The binder covers a patch of helices and loops in the C-terminal half of its target, an antitoxin Xre/MbcA/ParS-like toxin-binding domain-containing protein from Gammaproteobacteria. Aromatic and aliphatic side chains lie here among polar ones and exposed backbone. All structures and outcomes below are model predictions, untested by experiment.

Target sequence: MGPSNAQAFLDQLPIPERAFSDPADYIRLVRTGIPGEVVRQAVQLLGHREMFVRLLHTSSANLSRFYRRKALDPVASEEVLDALRLFAEAERVWGSLDTAGTWLNTPVPALAGERPLDLFDTFEGRQWVREVLRKIEFGEFS

Starting minibinder, 74 residues: DTEFLKKLIKKVKKADSPKARKKLAKEIRSQIRKARKEGASPKIIRFLRALLFLVQNQGDSDGLLKQLEKQLDQ

Computed backbone of the complex, before any changes:
Amino acid sequence: MGPSNAQAFLDQLPIPERAFSDPADYIRLVRTGIPGEVVRQAVQLLGHREMFVRLLHTSSANLSRFYRRKALDPVASEEVLDALRLFAEAERVWGSLDTAGTWLNTPVPALAGERPLDLFDTFEGRQWVREVLRKIEFGEFS
Amino acid sequence: DTEFLKKLIKKVKKADSPKARKKLAKEIRSQIRKARKEGASPKIIRFLRALLFLVQNQGDSDGLLKQLEKQLDQ
């Protein structure tokens, strides 16, 4: 049986199995803090290093200091986890991480000409991208 | 069937006018309805919906069409 799909890259990260499917586990993980190793492996698997720099409000030079932390603070942990979930949603909609990555870096008229990835560094920006992905996946186009 | 989807990508690449894009969007919507009635896999339906989005909502879609075409060669 081949890998089914949309969560394959999330399964490669050191994140508890049910973190994205059980709200209680997600909240507990945010409050405890994710290991900085999650960020390191996410950058390795996904690329898009500069997005993580903006997301974590750090510098390119200092991003690797996050990698060694035993646990990120709750704010940073939630930002990273929500961004990772959005990558998985994009992968599901576009069929692969490569295709999703291309879309995430392409200006989108439905996002007022913004590149989706440039909107990842705020919750409201991620919600806007998520709304477009939902329209692609389930919505009616006029 | 991957050949059908490849033909559809080719049509999307050629559709440069608003009229051509509207006509193609209508065709793709019809194909989505047909695919759902026939029980096509979720993967095929998501692919068709991605193409519909590109036809109607994305300006420069050449890179995305290339990536989608690449998926069909897997």

The binder meets this surface mainly through helices 3 and 4. Substitutions are always in the binder, and each mutant is made from and compared with the running best, initially the starting design.

## Mutant 1: positions 56 and 67

With Gln56 to Ser in helix 3 and Gln67 to His in helix 4, the binder is predicted to bind worse. Ser56 still lies against target Phe141, while His67 keeps target Asp98 and Thr99 and adds a hydrogen bond to Thr102. Elsewhere, binder Arg49 loses its bonds to the backbone of target Ile136 and Gly139. That may outweigh the gain, but neither substitution can be singled out.

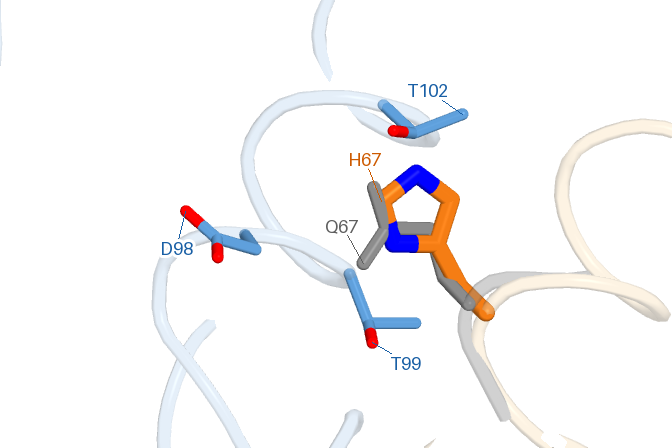
Gln67 to His beside target Asp98, Thr99 and Thr102, with the old side chain gray, the new one orange and the target blue. These views use one predicted model apiece and draw its polar contacts as dashes; the text counts only contacts that most of the models share.

## Mutant 2: positions 49 and 61

As for Arg49 to Lys in helix 3 and Ser61 to Phe in the following loop, the modelled binder ends up binding better. Arginine hydrogen-bonds to the backbone of target Lys135, Ile136, Glu137 and Gly139; lysine keeps only the Glu137 bond but still packs against Glu137 and Phe138. Ser61 has no lasting partner, whereas Phe61 rests on target Thr106. Burying more nonpolar surface may help, though the credit belongs to the pair. Both are carried forward in the new running best.

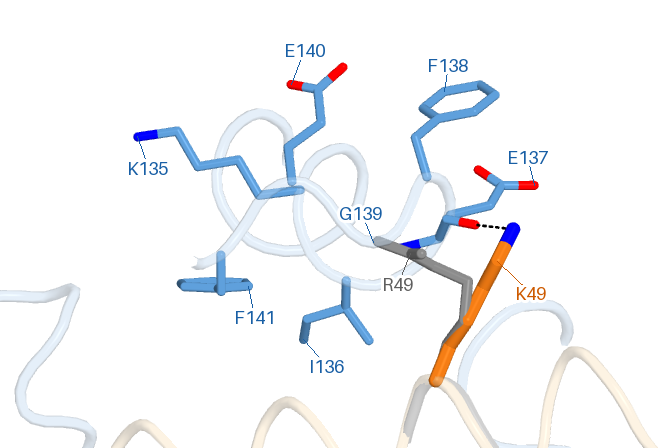
Arg49 to Lys, with target residues Lys135 through Phe141.

## Mutant 3: positions 63 and 64

Once Gly63 to Asn and Leu64 to Asn are made in helix 4, the predicted interaction is severely undermined. Gly63 only grazes target Thr102, but Leu64 nestles against target Trp94, Thr102 and Trp103. A polar amide is probably a poor replacement beside these tryptophans. The mutant cannot be placed reliably on the target, so its contacts are unknown.

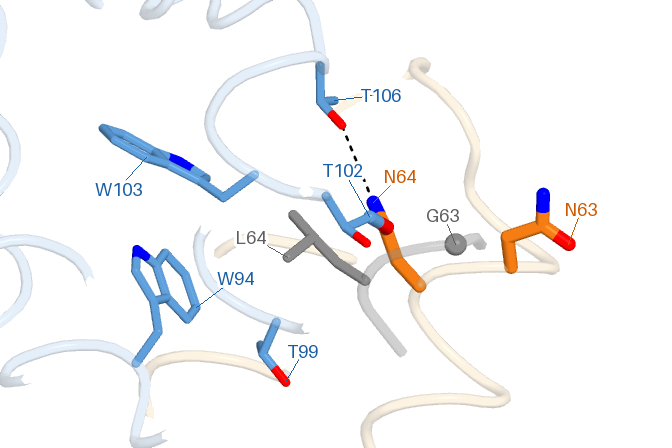
Leu64 to Asn and Gly63 to Asn, near target Trp94, Thr102 and Trp103.

## Mutant 4: position 63

If Gly63 in helix 4 is changed to Glu, the binder is expected to bind about as strongly. Glutamate turns a glancing touch on target Thr102 into packing, without evident benefit, and is not kept. The room available here suggests that Leu64 to Asn was the more damaging half of mutant 3.

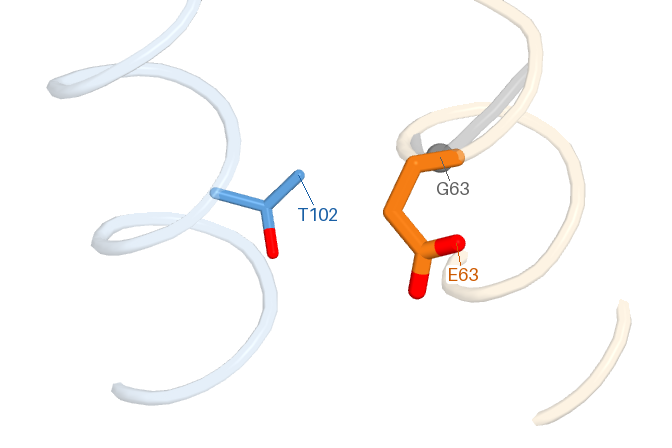
Gly63 to Glu beside target Thr102.

## Mutant 5: positions 53 and 71

Next come Phe53 to Ile in helix 3 and Gln71 to Asn in helix 4: predicted binding worsens sharply. Phe53 spans target Trp94, Val108, Ile136 and Phe141, while Gln71 hydrogen-bonds to target Thr99 and the Trp94 backbone. Both replacements are shorter and may fall short of these partners. No trustworthy bound arrangement emerges, and either substitution could be responsible.

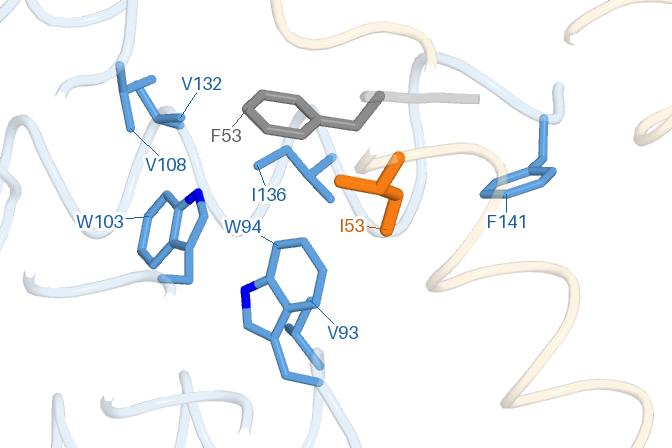
Phe53 to Ile among target Trp94, Val108, Ile136 and Phe141.

## Mutant 6: position 70

In this binder, Lys70 to His in helix 4 leaves computed binding about the same. Neither side chain engages the target consistently, which probably explains why the charge can go at little cost. Lys70 stays.

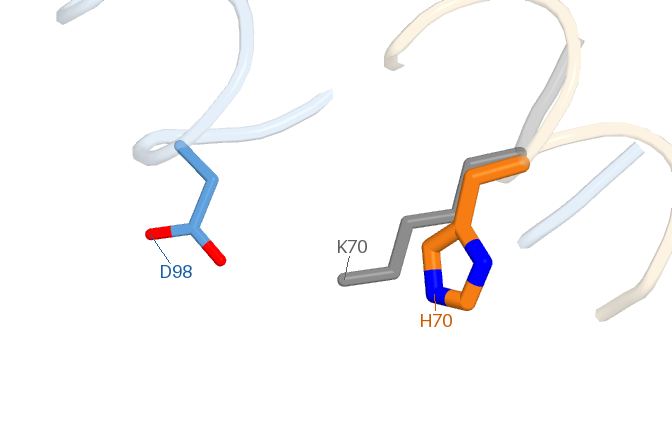
Lys70 to His, with target Asp98.

## Mutant 7: positions 68 and 70

With Leu68 to Tyr and Lys70 to Arg in helix 4, predicted binding is far worse. Tyr68 meets target Trp94 and Thr99, as leucine does, and position 70 remains free of the target. Binder Arg46 shifts from target Gly95 to the Arg92 backbone, and binder Lys49 stops packing against target Glu137. Since position 70 tolerates histidine, the bulky tyrosine is the likelier cause, although it is not tested alone.

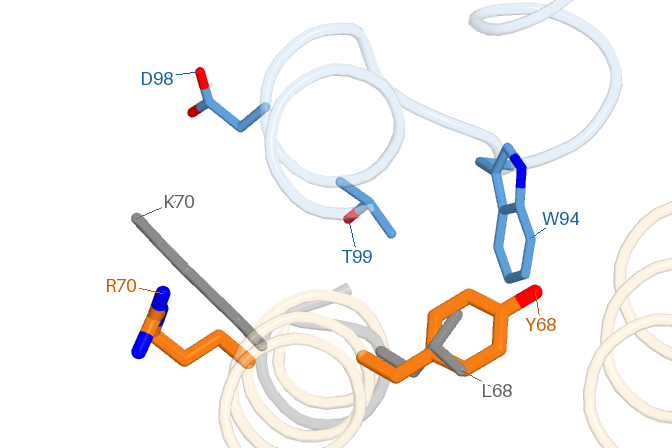
Leu68 to Tyr and Lys70 to Arg, with target Trp94, Asp98 and Thr99.

## Mutant 8: positions 54 and 57

As for Leu54 to Phe in helix 3 and Asn57 to Glu in the adjoining loop, the binder is predicted to end up binding worse. Phe54 retains leucine's contact with target Trp94. Where Asn57 only brushes the surface, Glu57 packs against target Pro109 and Ala110 and bonds to the Ala110 backbone. Binder Phe53, however, loses target Trp94, so the new contacts may come at the expense of a more useful one.

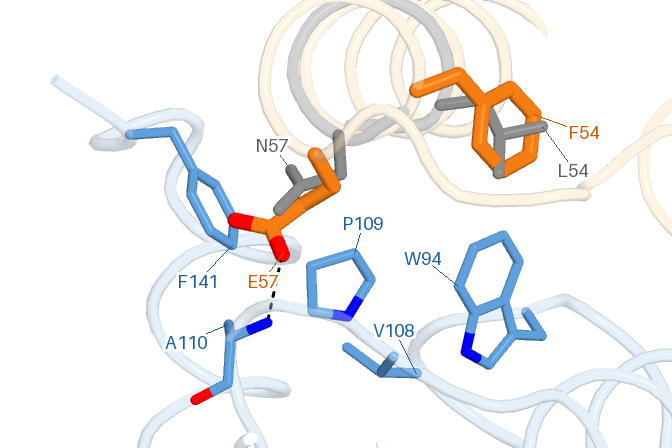
Asn57 to Glu and Leu54 to Phe, with target Trp94, Pro109 and Ala110.

## Mutant 9: position 54

Once Leu54 to Phe is made alone, the modelled interaction is again weakened, so this substitution could account for mutant 8. The ring still touches target Trp94, while binder Gln67 leaves target Asp98 and gains a bond to Thr102. The extra bulk may shift how the helices sit, but the contacts give no clear explanation.

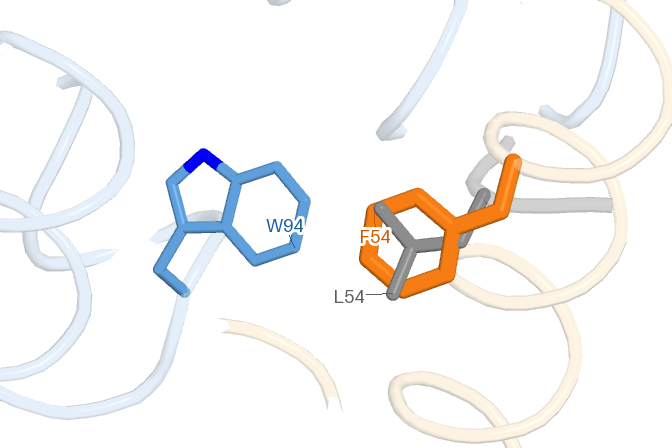
Leu54 to Phe beside target Trp94.

## Mutant 10: position 64

If Leu64 in helix 4 becomes Tyr, the binder is expected to bind far less strongly. Leucine's fit against target Trp94, Thr102 and Trp103 gives way to a complex too uncertain to interpret. Taken with mutant 3, this suggests a site that needs a nonpolar side chain of moderate size.

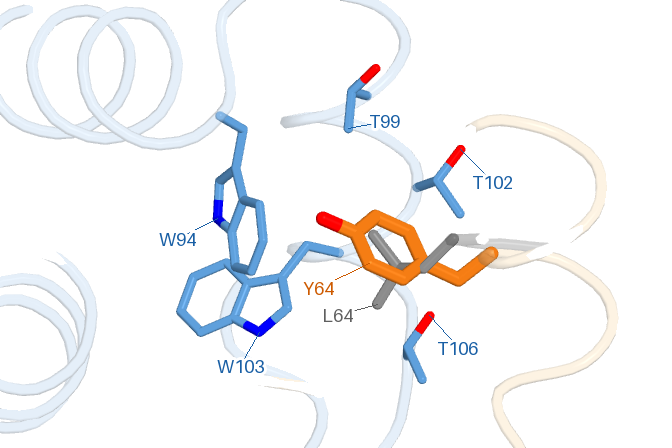
Leu64 to Tyr near target Trp94, Thr102 and Trp103.

## Mutant 11: position 50

Now consider Ala50 to Asn in helix 3: predicted binding improves. Alanine simply touches target Trp94. Asparagine keeps that contact and hydrogen-bonds to the backbone of target Val93, although binder Leu54 loses its contact with Trp94. The short amide seems well placed to satisfy a backbone group that a methyl cannot. This mutant becomes the running best.

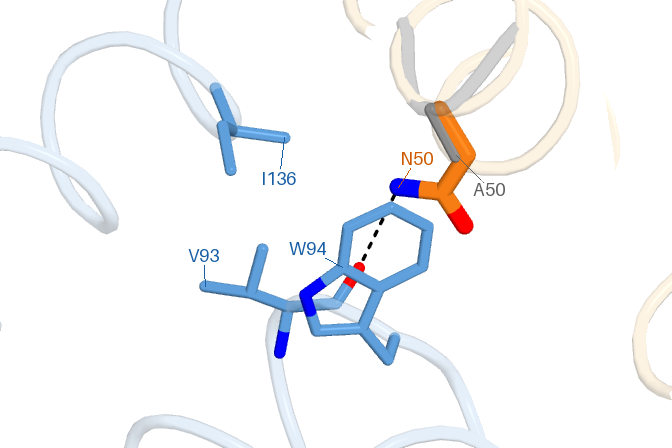
Ala50 to Asn, with target Val93, Trp94 and Ile136.

## Mutant 12: position 57

In this binder, Asn57 to Ser in the loop hardly alters predicted binding. Asparagine now lies against target Phe141, whereas serine only skims target Pro109. The lost contact appears to matter little, and the running best keeps Asn57.

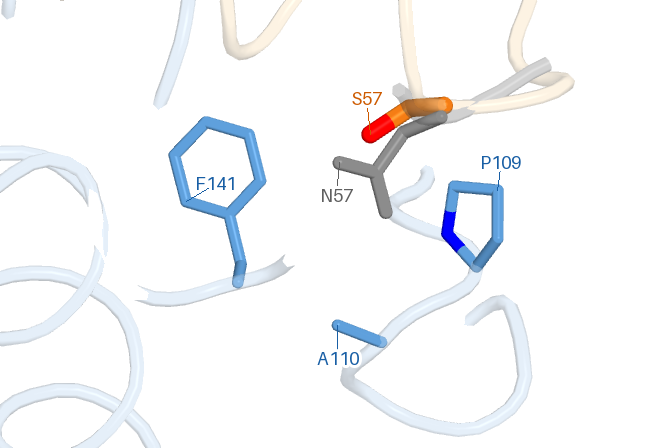
Asn57 to Ser near target Pro109, Ala110 and Phe141.

## Mutant 13: positions 46 and 61

With Arg46 to Lys in helix 3 and Phe61 to Arg in the loop, the model predicts worse binding. Arg46 packs against target Val93 and Gly95; lysine instead bonds to the target Arg92 backbone. Arg61 gives up phenylalanine's contact with target Thr106, and binder Gln56 loses its bond to the target Phe141 backbone. Lost packing at either substituted position could explain the decline.

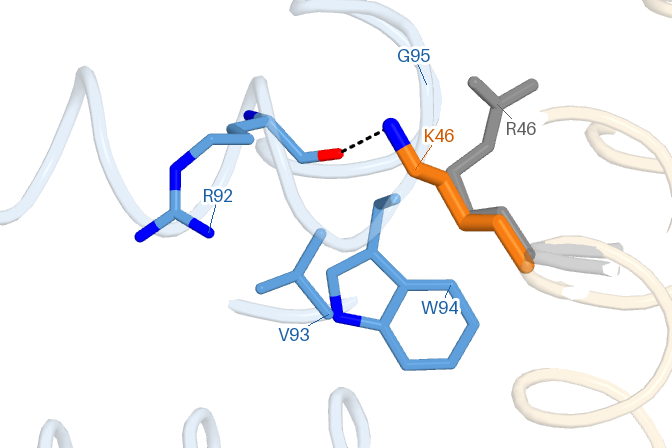
Arg46 to Lys beside target Arg92, Val93, Trp94 and Gly95.

## Mutant 14: positions 49 and 50

As for Lys49 to Leu and Asn50 to Met in helix 3, computed binding ends up far worse. Leu49 scarcely reaches target Ile136 and Glu137, and Met50 packs against target Trp94 and Ile136. Neither can make its predecessor's bond to the target backbone, at Glu137 and Val93 respectively. Binder Phe53 also loses target Trp94. Nonpolar bulk seems a poor exchange for these polar links, though the individual effects are unresolved.

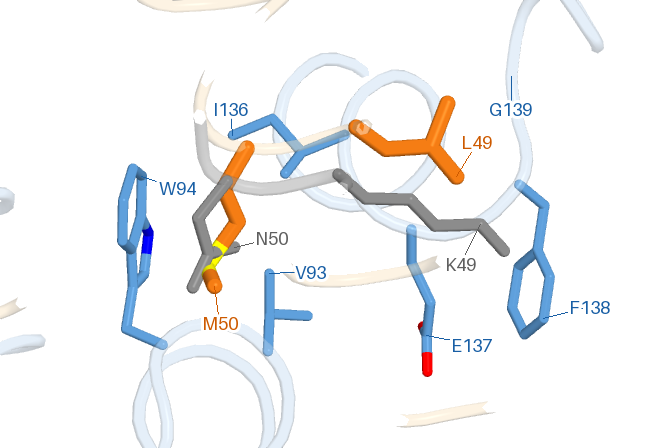
Lys49 to Leu and Asn50 to Met, with target Val93, Trp94, Ile136 and Glu137.

## Mutant 15: position 24

Once Leu24 to Val is made in helix 2, the predicted interaction is essentially preserved. Neither residue has a regular partner on the target, and the small packing changes elsewhere seem to matter little. Leu24 is retained.

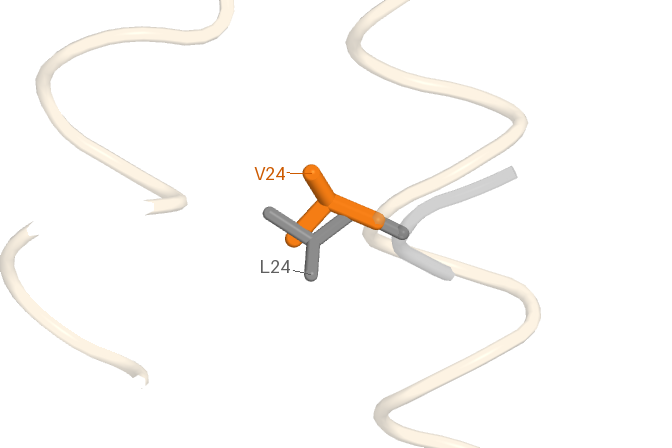
Leu24 to Val, with no target residue near enough to draw.

## Mutant 16: position 50

If Asn50 in helix 3 is lengthened to Gln, the binder is expected to bind far less strongly. Glutamine still bonds to the target Val93 backbone and touches Trp94. However, binder Arg46 loses target Val93 and Gly95, and binder Leu68 loses target Thr99. The extra methylene may preserve the bond only by displacing neighbouring parts of the interface, a length problem that Met50 could share.

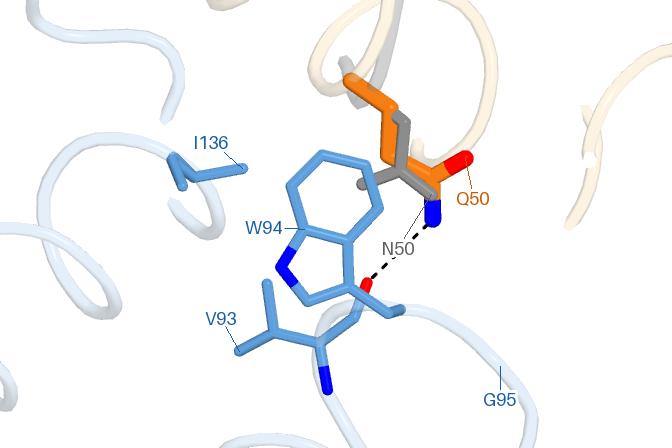
Asn50 to Gln, with target Val93, Trp94, Gly95 and Ile136.

## Mutant 17: positions 56 and 67

Here the substitutions are Gln56 to Arg in helix 3 and Gln67 to Ile in helix 4: predicted binding worsens. Arg56 keeps glutamine's packing and backbone bond at target Phe141 and also reaches Ser142. Ile67 keeps target Asp98 and Thr99 but loses Thr102. Isoleucine may suit this polar patch poorly, but as in mutant 1, the two positions change together.

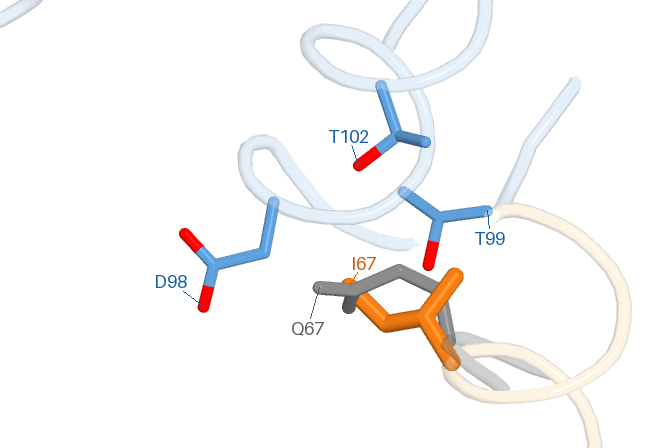
Gln67 to Ile beside target Asp98, Thr99 and Thr102.

## What the target asks of a binder

The best design overall is mutant 11, carrying Arg49 to Lys, Ala50 to Asn and Ser61 to Phe. Its interface is modelled with confidence, and it is predicted to bind far better than the starting design.

Final sequence: DTEFLKKLIKKVKKADSPKARKKLAKEIRSQIRKARKEGASPKIIRFLKNLLFLVQNQGDFDGLLKQLEKQLDQ

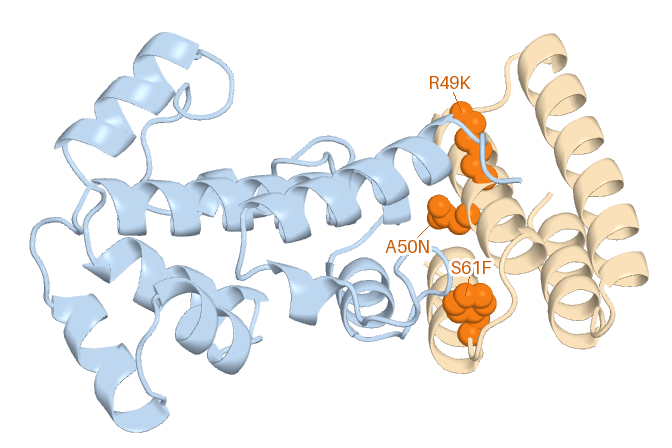
The whole final complex, with the target pale blue, the binder pale orange and side chains that differ from the start as orange spheres.

The predictions favor a closely fitted nonpolar centre around target Trp94, supplied by binder Phe53, Leu64 and Leu68, with leucine also preferred at binder position 54. Around it, they favor polar side chains of the right reach: Asn50 to the target Val93 backbone, Lys49 to the Glu137 backbone, Gln56 to the Phe141 backbone, and Gln71 to Thr99 and the Trp94 backbone. Binder Arg46, Phe61 and Gln67 complete the rim, against target Val93 and Gly95, Thr106, and Asp98, Thr99 and Thr102 respectively.

The evidence is clearest at binder positions 50, 54 and 64, each changed alone, while positions 24, 57, 63 and 70 tolerate the single substitutions tried. The predictions argue against aromatic rings in place of the interface leucines, a longer side chain at position 50, and stripping the polar groups from positions 49 and 50 together. On this surface, an added contact seems worthwhile only when the surrounding fit survives.